Target, a ribbon-helix-helix CopG domain-containing protein from an unclassified Streptomyces: MPAVPRGRRAQALVQLNTRVLPLLDELVAVVGDRRGMSKRDVVEHALREAYPAEYEALLARERARERAS

Starting antibody Fv: VH: EVQLVESGGGLVQPGGSLRLSCAASGFTFIGYTMHWVRQAPGKGLEWVARINVKYGYTNYADSVKGRFTISADTSKNTAYLQMNSLRAEDTAVYYCARSKSRGFKRELDYWGQGTLVTVSS VL: DIQMTQSPSSLSASVGDRVTITCRASQDIDNKLAWYQQKPGKAPKLLIYSASTLQSGVPSRFSGSGSGTDFTLTISSLQPEDFATYYCQQAYRYPLTFGQGTKVEIK

Structure prediction before any mutation:
């Protein structure tokens, strides 16, 4: 069964680099520990909650690209 | 210098209860998350539960949710695992271990020697 | 939950051999991977954390590499005291999970 192995890993990740207020850095750490989440989980969840329309539009654009290829 | 000493293991019938203790010394207890990890005879390691000592945040493996409760007493530098409704598949050596509470780093950098729990009719 | 798969389950090697053990995570865990050594009747001991950082007191013949989903533990020249079982563990999110272990035996 010779299908080319498709990696099961997540999409390639990139770094978001910026500096934030110390209280917000602490908030990320506290939420991560309280909820058992990774730093990535906390950030991605917060972004999806804050900007759902923009996120959905980007998803739709990605789906259109995948169908055209 | 760092010591974690488990106690409270023994033989118990199915449906019974036990409380395990993990006495800690040689480090600032409140700065750590305490964990229980178990190993059935001849088997691998299975993470069971954790508690952030400072804030009391907990997580449990699905296999023990509702039956086991982890706690910590900072006045005694001791973590506990209350195990209720015990089953044969809970038979294992139970280790306590620690991780630093900050930094999103959850490796277990020190382990106790373990205490054996046998659940058998 | 993140599943960790180790390969091989066991291996036989001679003193002086180079030994390689692999660990695959079911999803990207960044570099949040730890390796442990366990000898019979004893507690596990942390060898490597953050995929490649050697714990204090661990001999330099041990090394780790990888990120994302694929990780490797290497023992560059196996010593008699290295015959043990090795476990990987993701340190990324709760619940914490371990690989099934790799037993390294004398040939």

The site comprises the target's helical residues A29, V30, G32–R35, R40 and D41, and its loop residues L13 and G36–S38. Target residues have no prefix, while H: and L: mark the binder's heavy and light chains, each numbered sequentially. All structures and binding outcomes here are computed, not measured.

At the start, CDR-H2 meets D33 and R34, with H:R50 and H:N52 both bonding to D33. CDR-H3 lies against V28, A29, G32 and M37–K39, and the light chain reaches L13, G36, S38 and D41. This is the first working design.

Put simply, H:S101->Y/H:R106->L makes the binder's predicted grip far weaker. In CDR-H3, H:S101 only grazes D33, while H:R106 hydrogen-bonds to the backbone of G32 and M37. The variant has no reliable pose. Leucine cannot make those side-chain bonds and tyrosine may crowd the site, but the two effects cannot be separated.

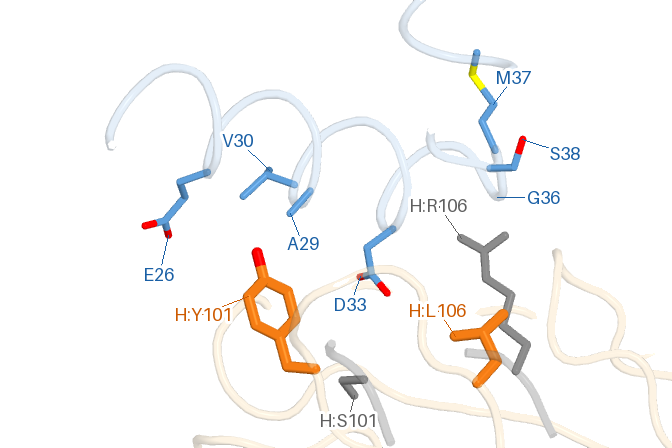
H:S101->Y/H:R106->L near D33 and M37, with old side chains gray, new ones orange and target residues blue. In every panel, a dashed line is a polar contact in that particular model; only those that persist from model to model count as bonds in the text.

The outcome of H:Y57->W is a predicted gain in binding. The CDR-H2 tyrosine rests against D33 and R34, and tryptophan keeps both contacts while also reaching V30. Its larger ring system probably covers more of the helix's nonpolar surface. The substitution enters the working design.

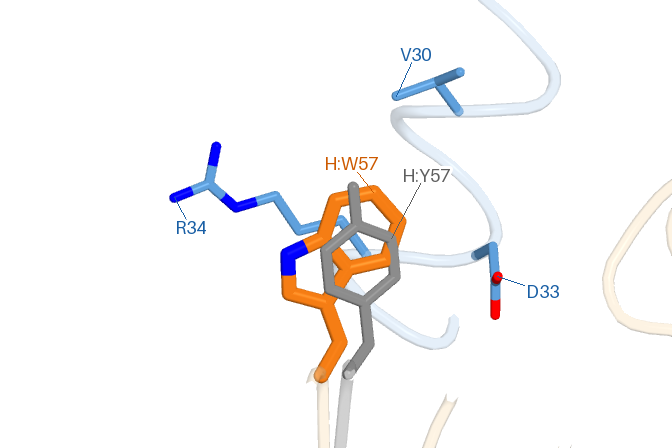
H:Y57->W beside V30, D33 and R34.

Carrying H:W57->D, the binder is probably weaker than the working design. Aspartate forms a salt bridge with R34 but gives up V30 and D33. Elsewhere, H:R50 and H:Y55 gain contacts with R34 and H:R102 pairs with E26, while L:R93 leaves M37. The new charge pairs apparently do not repay the loss of the broad ring, so tryptophan stays.

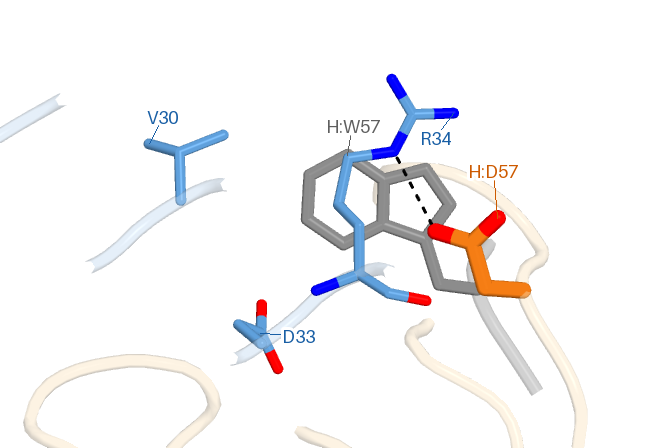
H:W57->D with V30, D33 and R34.

For the H:N59->L variant, computed binding shows a gain over the working design. This CDR-H2 asparagine only brushes G36, whereas leucine lightly touches the stretch from D33 to G36. Contacts between H:W57 and D33 and between L:R93 and M37 drop out. A nonpolar side chain may sit more comfortably here, though such faint contacts explain little. Leucine is carried forward.

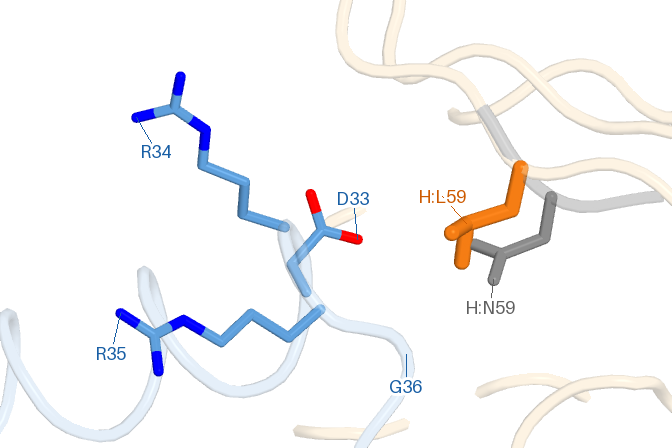
H:N59->L alongside D33, R34, R35 and G36.

The next substitution is H:W57->E, and the predicted outcome is a decline. Glutamate forms a salt bridge with R34 and H:N52 settles against D33, but the tryptophan's contact with V30 is gone. Both acids give the same result, which suggests that surface coverage matters more here than pairing with R34. The working design keeps tryptophan.

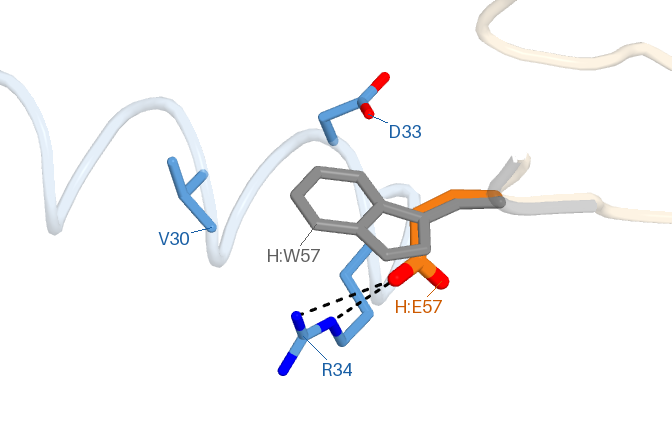
H:W57->E with V30, D33 and R34.

In short, H:S101->D leaves the binder expected to stick about as tightly as before. Where serine grazes D33, aspartate puts a like charge near it. H:W57 regains contact with D33, and H:R50 loses its packing there. Any repulsion seems mild or offset, perhaps because this position is peripheral. Serine is retained.

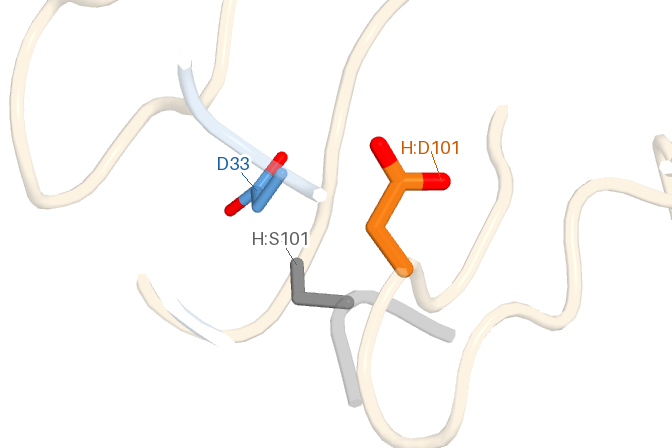
H:S101->D next to D33.

The outcome of H:F104->N/L:Y92->F is a gain in modelled binding. In CDR-H3, phenylalanine lies against V28, A29, G32, S38 and K39, and asparagine trades these for a hydrogen bond to the A29 backbone and contact with D33. In CDR-L3, the ring stays on S38 without its hydroxyl and now also meets R40.

Nearby, L:D28 gains a salt bridge and a backbone hydrogen bond with R40, while packing on D33 passes from H:R50 to H:W57. Engaging R40 plausibly helps, but neither substitution can be credited alone. Both join the working design.

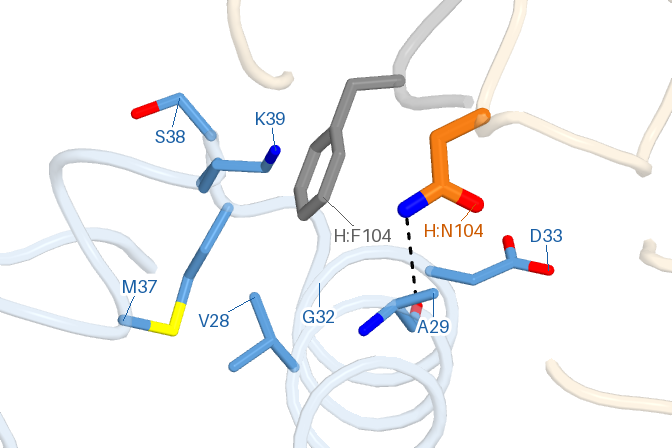
H:F104->N among A29, G32, D33, S38 and K39.

With H:R106->E, the binder is probably far weaker than the working design. Arginine donates hydrogen bonds to the G32 and M37 backbone. Glutamate cannot, and it brings a negative charge close to D33. H:N104 also loses A29 and D33, and L:R93 loses M37, so the disturbance appears to spread. Arginine stays.

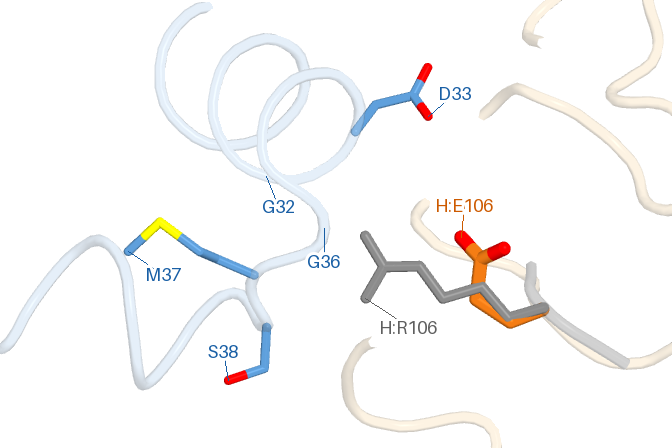
H:R106->E facing G32, D33 and M37.

For L:F92->M, predicted binding shows a loss relative to the working design. Methionine keeps S38 but not R40, and the salt bridges that L:D28 and L:D30 make from CDR-L1 to R40 both disappear. A flat ring may hold that arginine within reach of the two aspartates better than a flexible chain does. Phenylalanine is kept.

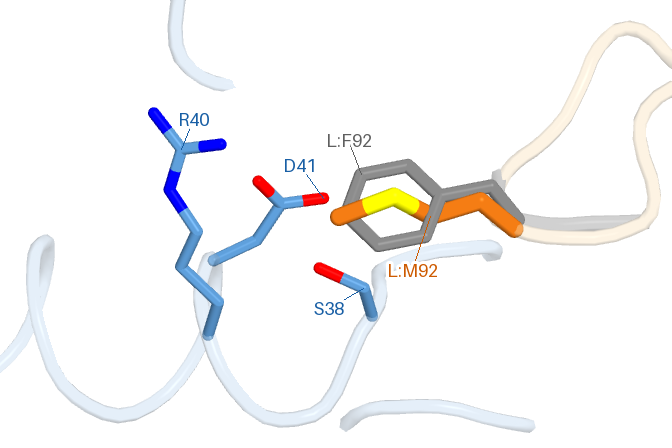
L:F92->M near S38, R40 and D41.

Another variant carries H:R106->Y, and the computed outcome is a decline. Tyrosine preserves the hydrogen bonds to the G32 and M37 backbone, yet H:N104 loses A29 and D33, and H:L59 loses the contact it has with R35 in the working design. Those two bonds alone seem insufficient, and arginine's flexibility or its positive charge near D33 may also count. The variant is set aside.

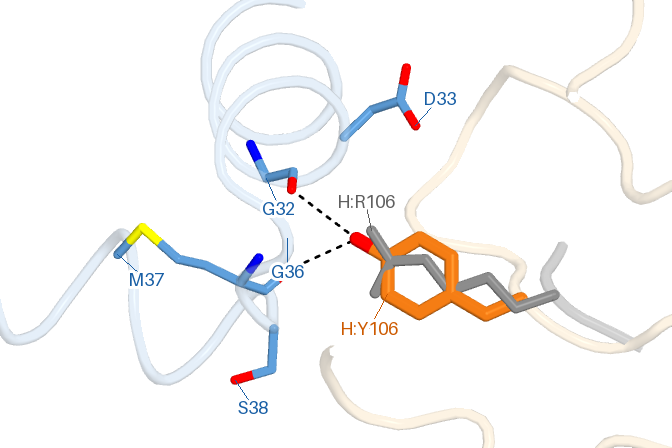
H:R106->Y facing G32, D33 and M37.

Put simply, H:N104->G/L:D30->S makes the binder's expected hold on the target looser. Glycine gives up the asparagine's bond to A29 and its contact with D33, and serine gives up the salt bridge with R40. Neither new residue touches the target consistently, and L:R93 leaves M37. Either substitution could be responsible, and neither is adopted.

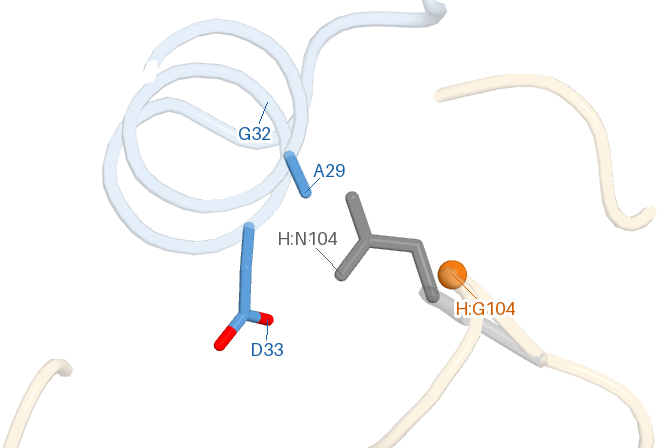
H:N104->G beside A29, G32 and D33.

The outcome of H:R106->L/L:F92->I is a large predicted loss of binding. Leucine makes no lasting contact in place of the arginine's backbone bonds, and isoleucine keeps S38 but not R40. The pose shifts, and L:D28 and L:D30 lose their bonds to R40. Other substitutions at each position are unfavorable alone, so both may contribute. The working design is unchanged.

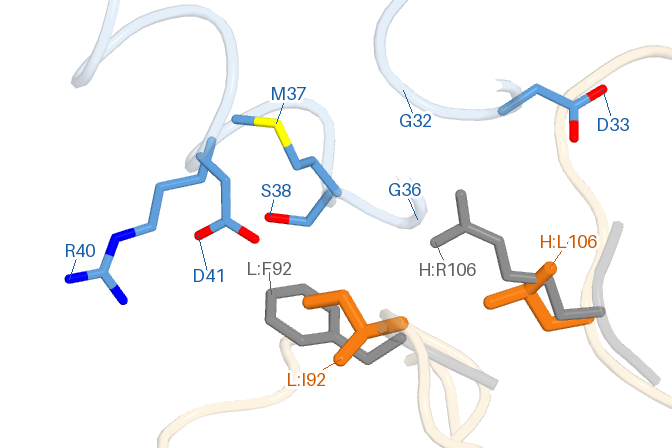
H:R106->L/L:F92->I with G32, M37, S38 and R40.

Carrying L:F92->D, the binder is likely to be weaker than the working design. Aspartate might seem a natural partner for R40, but it only skims M37 and S38. The ring's contact with R40 goes, along with the bonds from L:D28 and L:D30. This again suggests that an aromatic ring organizes the area, and phenylalanine remains.

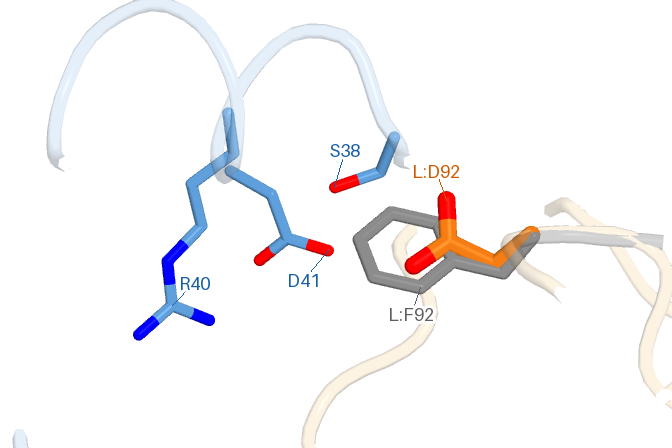
L:F92->D near S38, R40 and D41.

For L:R93->H, modelled binding is on a par with the working design. This CDR-L3 arginine rests on M37 and forms a salt bridge with D41. Histidine keeps M37 and hydrogen-bonds to D41 instead, so a full positive charge appears unnecessary. With no clear gain, arginine is retained.

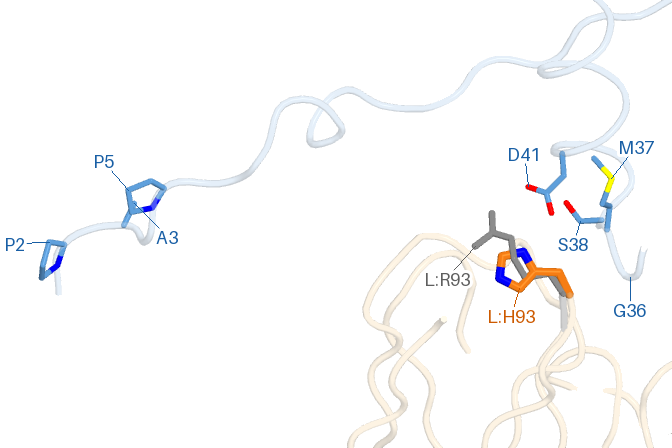
L:R93->H beside M37 and D41.

The binder then receives H:R50->V/H:L59->I, and the predicted outcome is a steep decline. H:R50 holds D33 through a salt bridge and a hydrogen bond to its backbone, while H:L59 rests on R35. The variant yields no dependable pose. Losing the arginine is the likelier cause, since valine can make neither bond, but the branched isoleucine is not tested alone. Neither is kept.

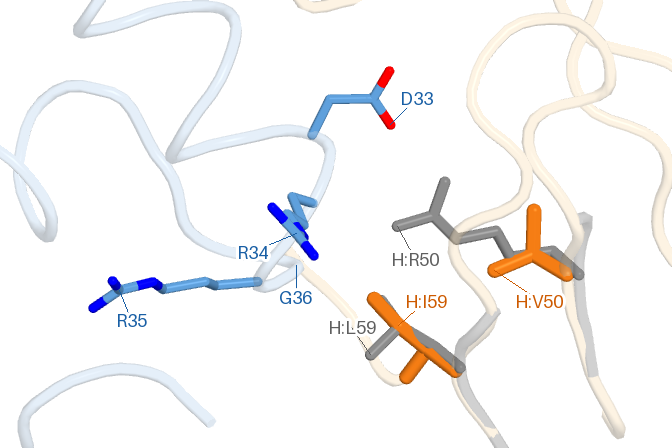
H:R50->V/H:L59->I laid onto the working design's pose, with D33, R34, R35 and G36.

The best design overall carries H:Y57->W/H:N59->L/H:F104->N/L:Y92->F. It is predicted to bind far better than the start, with moderate confidence in the modelled interface.

Final sequence: VH: EVQLVESGGGLVQPGGSLRLSCAASGFTFIGYTMHWVRQAPGKGLEWVARINVKYGWTLYADSVKGRFTISADTSKNTAYLQMNSLRAEDTAVYYCARSKSRGNKRELDYWGQGTLVTVSS VL: DIQMTQSPSSLSASVGDRVTITCRASQDIDNKLAWYQQKPGKAPKLLIYSASTLQSGVPSRFSGSGSGTDFTLTISSLQPEDFATYYCQQAFRYPLTFGQGTKVEIK

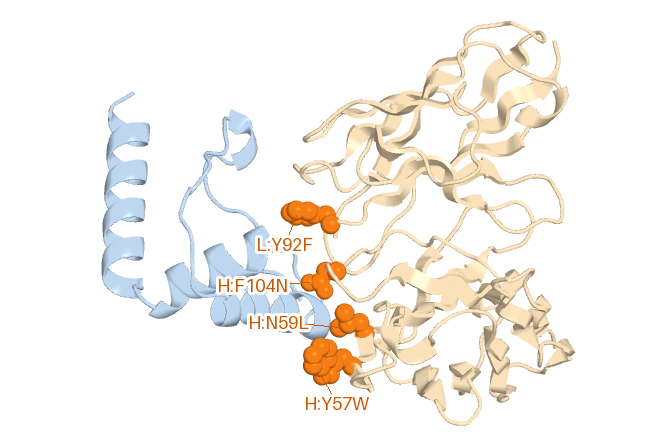
The final complex, with the target pale blue, the binder pale orange and side chains that differ from the start as orange spheres.

For this target, the predictions favor hydrogen-bond donors and positive charge around D33 and the neighboring backbone. H:R106 bonds to G32 and M37, H:R50 and H:N52 hold D33, and H:N104 bonds to A29, although only position 106 among these is tested alone. Beside them, the models prefer a large aromatic at H:57 to cover V30 and R34, and leucine over asparagine at H:59 near R35.

On the light chain, they favor phenylalanine at L:92 against S38 and R40, with the acidic L:D28 and L:D30 pairing with R40. L:Y94 meets the G36 backbone and is never varied. There is some freedom at L:93, where arginine or histidine serves D41, and at H:101, which accepts serine or aspartate.

The predictions argue against replacing either heavy-chain arginine, at 50 or 106, and especially against an acid at H:106. They also disfavor swapping the rings at H:57 and L:92 for acids, even with a target arginine close by, or the ring at L:92 for an aliphatic chain.